Side-chain edits in a minibinder against a Phd/YefM antitoxin

The target was a type II toxin-antitoxin system Phd/YefM family antitoxin from Dermacoccus.

Target sequence: MSIEPLRDVRNHFSEVVDRVHQHHERVTVTKNGRPVAVVVSPEDLSALEDNLAVLADESALRDIRDGDAA

Starting binder sequence: MKYLKAYMELNFYLRRKKLLPELEDEILEEMEKIFEKYGISEKFQRILKRKFKKLIKSGNRDPKDVGKAFLEAVKEAR

All structures and binding effects described here came from computation, not from experiment.

1. The first mutant combined Y7I and K75E, and its predicted affinity was lower than that of the starting design. Binder Y7, in helix 1, had rested against target V54, and binder K75, in helix 4, against target D63. The mutant could not be placed reliably on the target, so its contacts were unknown. Isoleucine may have lacked the reach of the ring, or glutamate may have repelled the aspartate. The starting design remained the current lead.

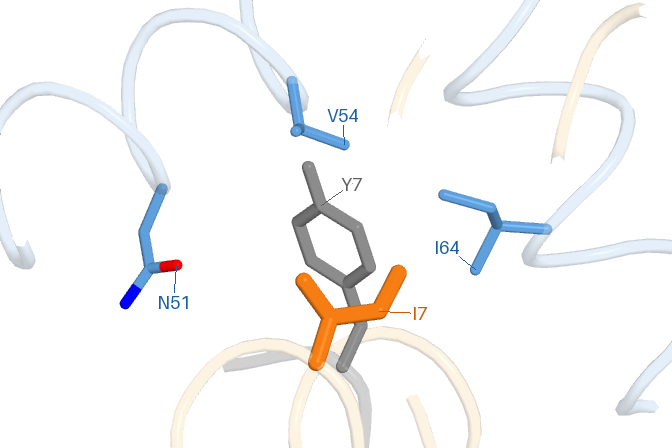
Y7I near target N51, V54 and I64, with the old side chain in gray, the new one in orange and the target's residues in blue. In every panel, a dashed line is a polar contact in that particular model; some don't hold up in repeat predictions, and the text doesn't count them.

2. With L4I and R78Y, predicted affinity was lower. In the current lead, L4 of helix 1 lay against the hydrophobic target residues L55 and I64, while the terminal R78 formed salt bridges with target D63 and D66. No dependable binding pose emerged. Tyrosine could not have supplied the positive charge, and the β-branched isoleucine may have fitted the hydrophobic patch less well.

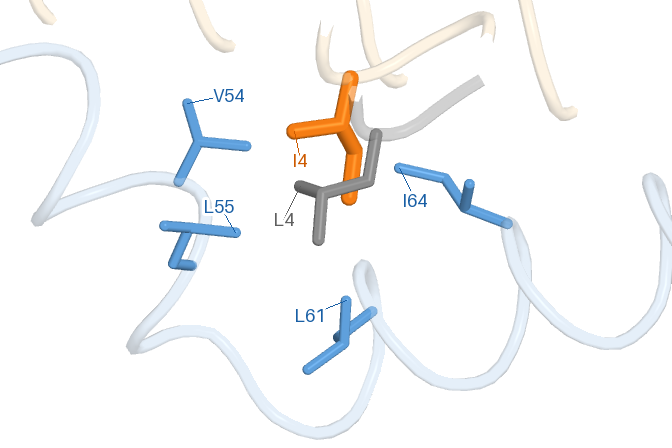
L4I beside target V54, L55, L61 and I64.

3. N11A and V74W together lowered predicted affinity. Binder N11, in helix 1, had made a hydrogen bond to target N51, whereas binder V74, in helix 4, had only grazed target D63, I64 and G67. The new contacts were uncertain, but alanine had no side-chain group for hydrogen bonding, and tryptophan may have been too bulky for the edge of the interface.

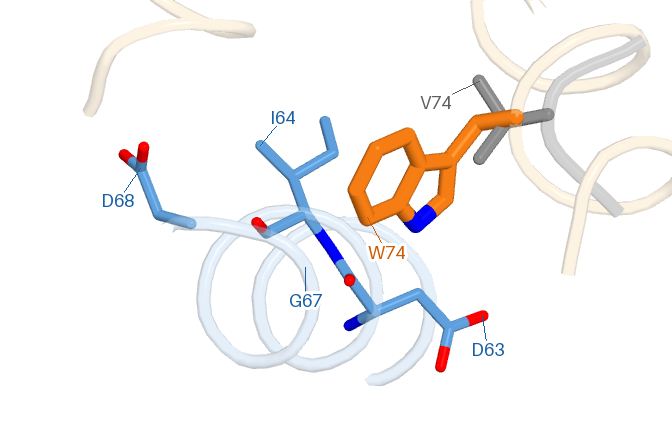
V74W with target D63, I64, G67 and D68.

4. The neighbouring helix 1 edits R15L and R16S gave a lower predicted affinity. Binder R15 had lain along target E43, S46 and A47 and paired with D50. Binder R16 had touched target H24 and paired with D44, although it also sat near the positive target R26. The mutant's placement was unresolved; losing the salt bridges plausibly cost more than any relief from repulsion returned.

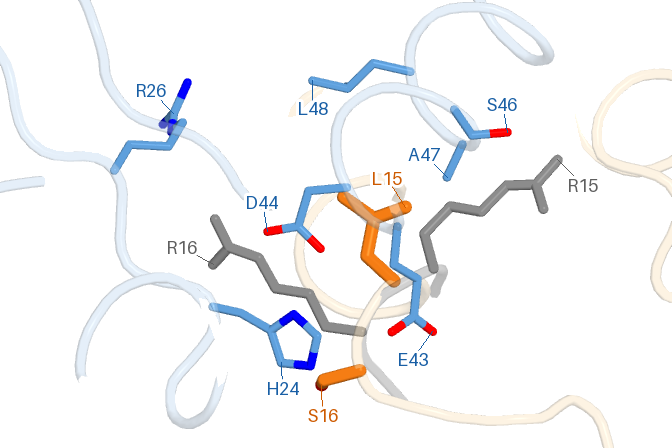
R15L and R16S among target H24, R26, E43, D44, S46 and A47.

5. For K64E with V74S, both in helix 4, predicted affinity came out lower. Binder K64 had only brushed target D50, and binder V74 had been just as peripheral to target D63, I64 and G67. Such light contacts explained little, and the mutant had no trustworthy pose. An added negative charge near an acidic surface was one possible cause.

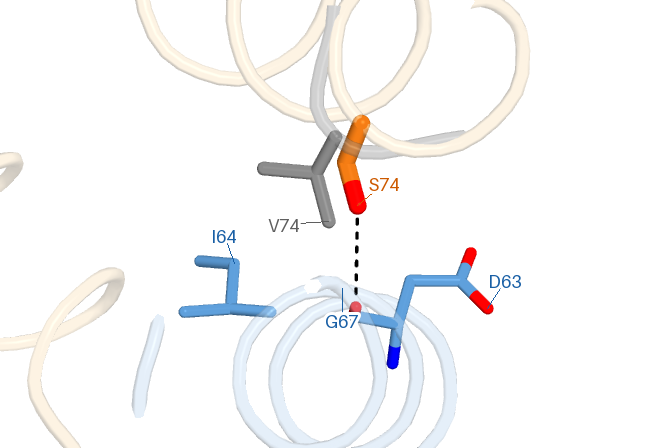
V74S next to target D63, I64 and G67.

6. Pairing F12Q with R16K made predicted affinity much lower. The ring of binder F12, in helix 1, had covered target D44, A47 and L48, and binder R16, a turn away, had formed a salt bridge to the same D44. The modelled complex was too uncertain to read. Since lysine kept the charge, loss of the aromatic surface seemed the likelier cause, though the edits were not tested apart.

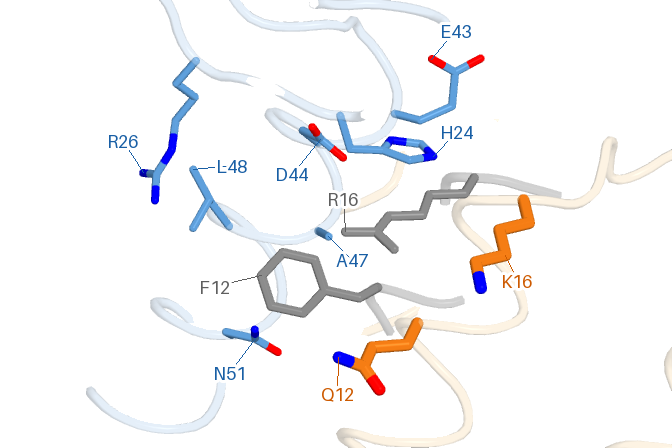
F12Q and R16K facing target H24, R26, D44, A47 and L48.

7. K5E and E42K produced a higher predicted affinity. Neither binder position, 5 in helix 1 or 42 in helix 3, held a steady contact with the target before or after, and the opposite swaps left the net charge unchanged. Elsewhere, binder R78 lost its salt bridge to target D63. The contacts did not explain the gain, which may have come from a better distribution of charge on the binder. This mutant became the current lead, and both edits were carried forward.

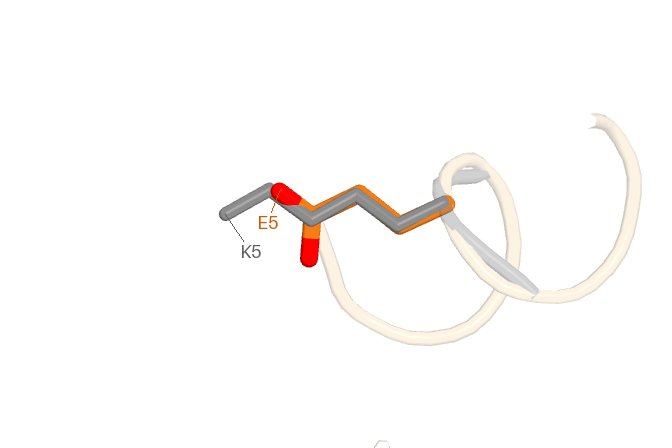
K5E, with no target residue near enough to be drawn.

8. When F12K and R16N were made in the current lead, predicted affinity was far lower. The edits removed the binder ring that had met target D44, A47 and L48, along with the arginine that had paired with target D44. No reliable pose was found. A positive charge at binder position 12 apparently could not make up for these losses, despite the nearby aspartate.

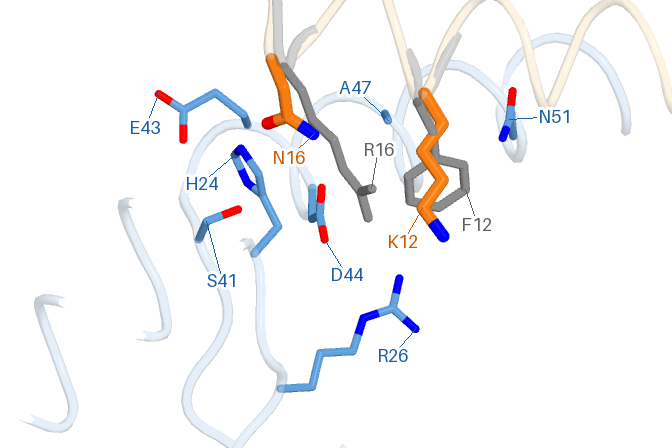
F12K and R16N, laid onto the earlier design's pose, near target H24, R26, E43, D44 and A47.

9. The mutant carrying K2R and F12N had a much lower predicted affinity. Binder K2, at the start of helix 1, had been linked to target D68 by a backbone hydrogen bond, which arginine could in principle have kept. The new contacts could not be established. Every polar replacement of binder F12 had now accompanied a large drop, suggesting a need for a large hydrophobic group, although each came with a second edit.

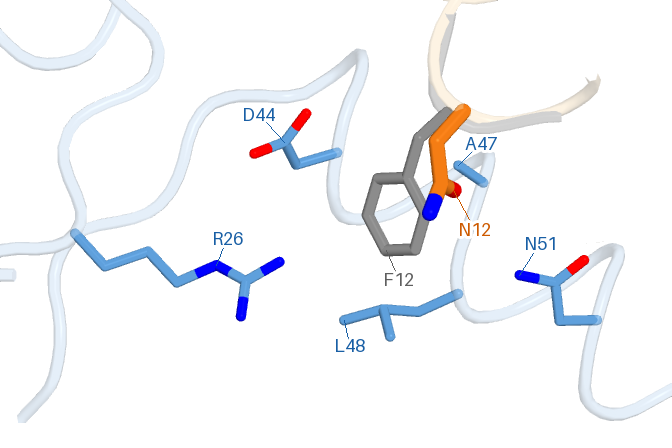
F12N, superimposed on the earlier design's pose, with target R26, D44, A47, L48 and N51.

10. Y3F with N11H left predicted affinity far lower. Binder Y3, in helix 1, had nestled against target G67 and D68, with a backbone hydrogen bond to the latter, and binder N11 had bonded to target N51. The mutant's position on the target was doubtful. Phenylalanine lacked only the hydroxyl, while histidine altered both size and hydrogen-bond geometry, and either change could have mattered.

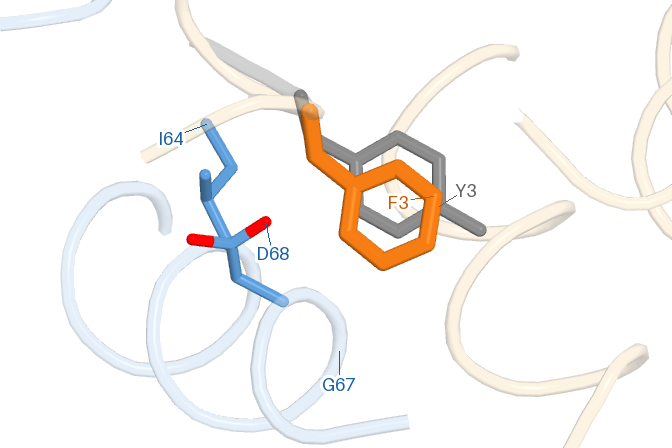
Y3F alongside target I64, G67 and D68.

11. After the helix 4 edits V74A and K75R, predicted affinity was much lower. Binder V74 had sat at the fringe of the interface, and binder K75 had leaned on target D63. Arginine preserved the charge and alanine trimmed a marginal contact, so the old contacts did not account for so large a drop, and no credible pose was available to show new ones.

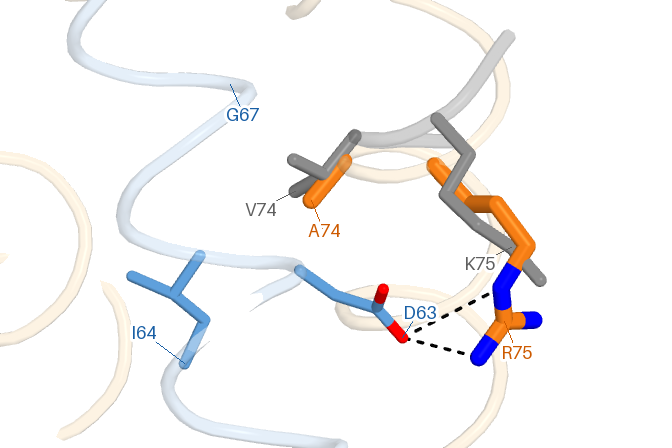
V74A and K75R near target D63, I64 and G67.

12. Combining Y3F and Y7A lowered predicted affinity greatly. Binder position 3 kept a ring of the kind that had met target G67 and D68, but position 7 lost nearly all of the side chain that had reached target V54. The binding mode was uncertain. Both isoleucine and alanine at binder position 7 had accompanied losses, consistent with a need for a large side chain, though Y3F may have contributed here.

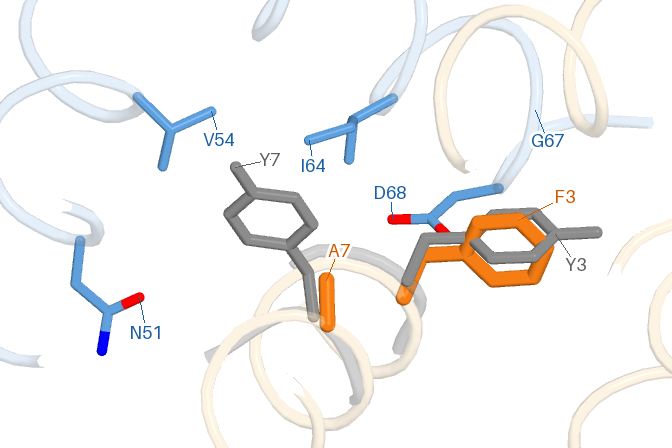
Y3F and Y7A, laid onto the earlier design's pose, with target N51, V54, I64, G67 and D68.

13. The single edit F52Y raised predicted affinity. This helix 3 position of the binder made no lasting target contact as either phenylalanine or tyrosine. The gain belonged to the added hydroxyl but was presumably indirect, perhaps acting through the way the binder's helices fitted together. The mutant became the current lead, carrying K5E, E42K and F52Y.

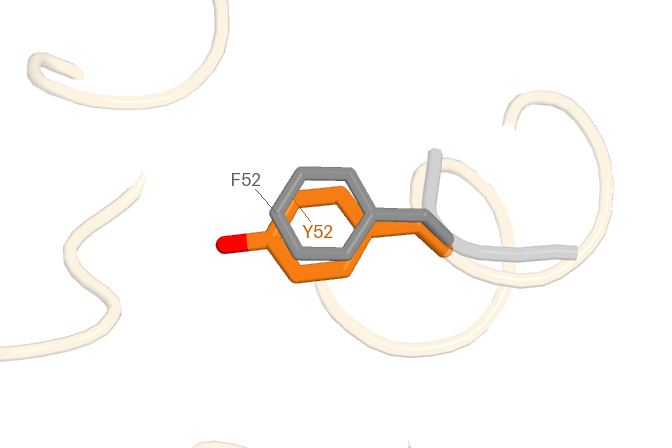
F52Y, with no target residue close enough to appear.

14. With E29K alone, predicted affinity was essentially unchanged. Binder position 29, in helix 2, had no persistent contact with the target as glutamate or as lysine. Making the binder more positive away from the interface thus seemed insufficient in itself, even against an acidic site. The current lead was kept without this edit.

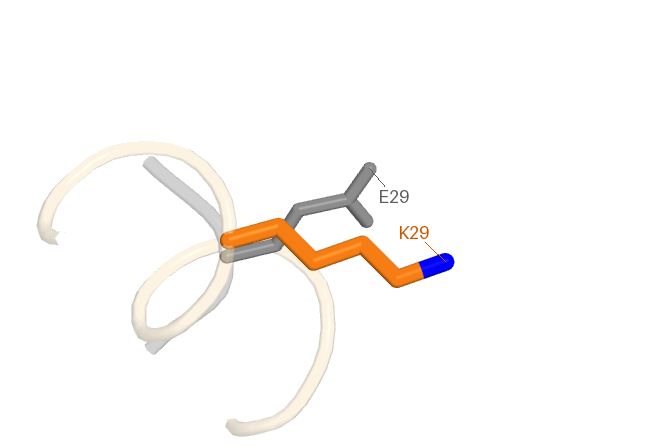
E29K, with no target residue within drawing range.

15. Y3Q and N11Y resulted in a far lower predicted affinity. The first edit removed the binder ring that had lain on target G67 and D68, and the second put a bulky ring in place of the small amide bonded to target N51. The complex could not be modelled with confidence, so lost packing at one site and crowding at the other were both possible.

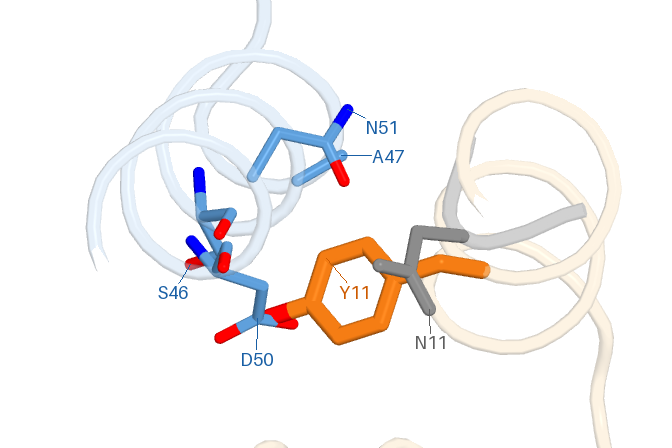
N11Y, superimposed on the earlier design's pose, near target S46, A47, D50 and N51.

16. For L4Y with N11T, predicted affinity was much lower. Binder Y4 kept the leucine's contacts with target L55 and I64, reached target N51 and V54 as well, and made a hydrogen bond to the backbone of N51. Binder T11 still bonded to target N51, but binder M8 lost its backbone hydrogen bond to that residue. The larger ring or the branched threonine may have disturbed the seating of helix 1, outweighing the added contacts.

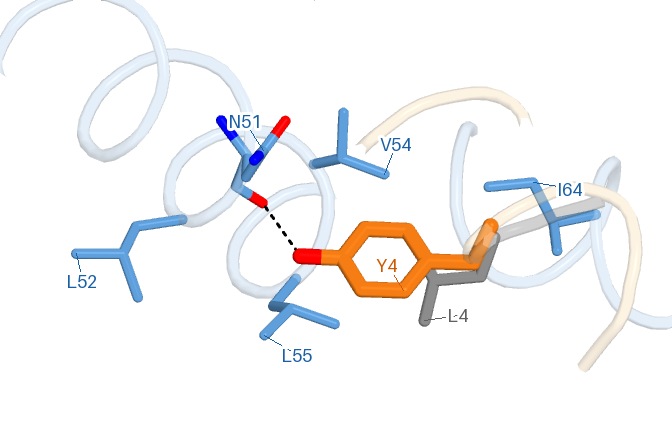
L4Y among target N51, L52, V54, L55 and I64.

17. On its own, Y3Q made predicted affinity far lower. Like the tyrosine, binder Q3 lay against target G67 and D68 and retained the backbone hydrogen bond to D68. Target D63 even gained packing from binder V74 and a salt bridge from binder R78. The contacts alone did not explain the loss. A flat ring probably covered the exposed backbone at the target's glycine better than a flexible amide could.

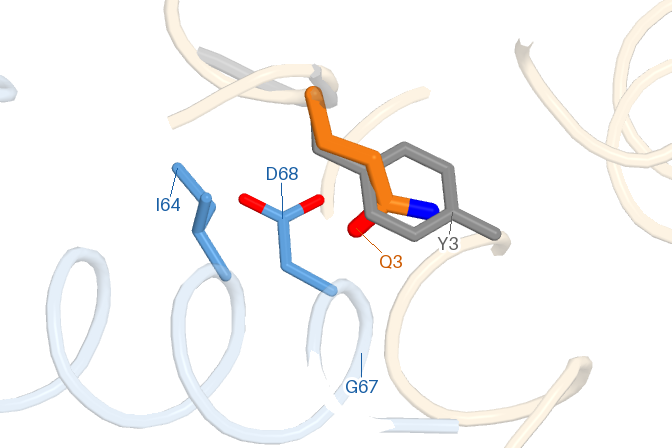
Y3Q beside target I64, G67 and D68.

18. K64R and K75E, both in helix 4, gave a much lower predicted affinity. In the current lead K64 rested on target D50, which the arginine scarcely reached. Binder K75 had lain against target D63, and the glutamate now brought a like charge close to it. Repulsion was a plausible cause and agreed with the first mutant, although K75E was never tested alone.

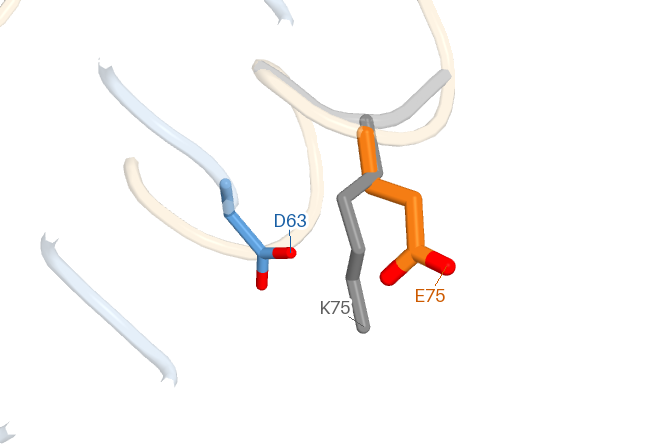
K75E next to target D63.

19. E29K together with L48F yielded a higher predicted affinity. Neither binder position, 29 in helix 2 or 48 in helix 3, touched the target steadily before or after, but binder R78 gained packing against target D66. Because E29K alone had made no appreciable difference, the gain pointed to L48F, by itself or in concert with the lysine. The larger side chain may have adjusted packing within the binder. Both edits were kept in the current lead.

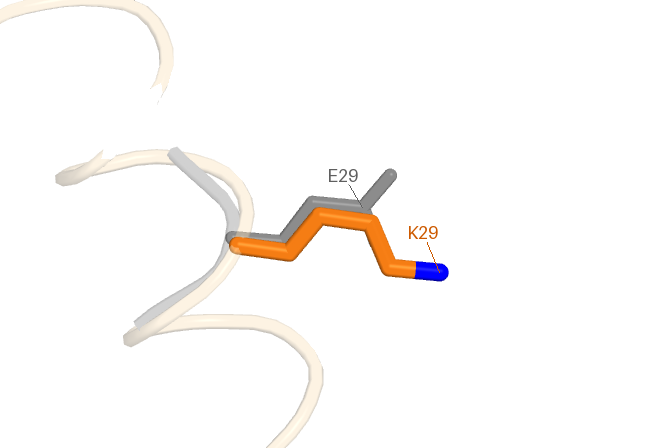
E29K, with no target residue near enough to be shown.

The best design was mutant 19, which carried K5E, E29K, E42K, L48F and F52Y. Its predicted affinity was far higher than that of the starting design, and its interface was modelled with confidence.

Final binder sequence: MKYLEAYMELNFYLRRKKLLPELEDEILKEMEKIFEKYGISKKFQRIFKRKYKKLIKSGNRDPKDVGKAFLEAVKEAR

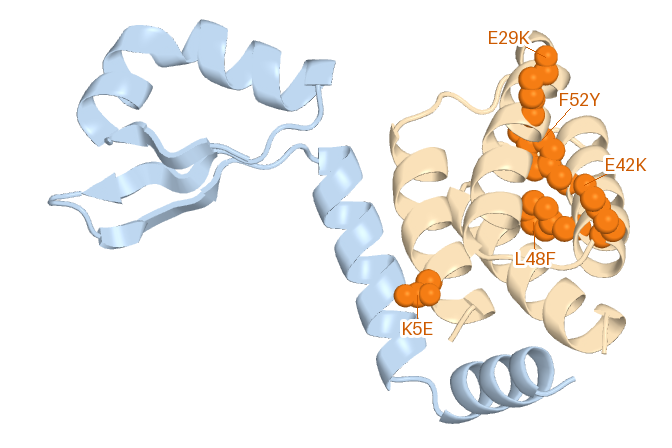
The whole final complex, with the target in pale blue, the binder in pale orange and the side chains that differ from the start as orange spheres.

The predictions favored a binder whose helix 1 carried most of the interface with this largely helical, acidic site. They preferred tyrosine at binder position 3 over target I64, G67 and D68, leucine at 4 against target L55 and I64, and large aromatic side chains at 7, against target V54, and at 12, against target D44, A47 and L48. Binder M8 and the small amide of N11 engaged target N51, while binder R15 and R16 supplied positive charge for target D50 and D44. From helix 4 and the chain end, binder L71 met target I64, and the basic K75 and R78 met target D63 and D66, respectively.

The predictions argued against polar replacements for binder F12, shrinking Y7, enlarging L4, replacing N11, removing the interface arginines, or placing acidic side chains near the target's aspartates. Those cautions rested on paired edits; among interface changes, only the cost of Y3Q was isolated. Every mutant that altered a contacting residue had lower predicted affinity, so the favored course was to preserve the binding face and refine positions away from it, notably with aromatic side chains at 48 and 52 in helix 3.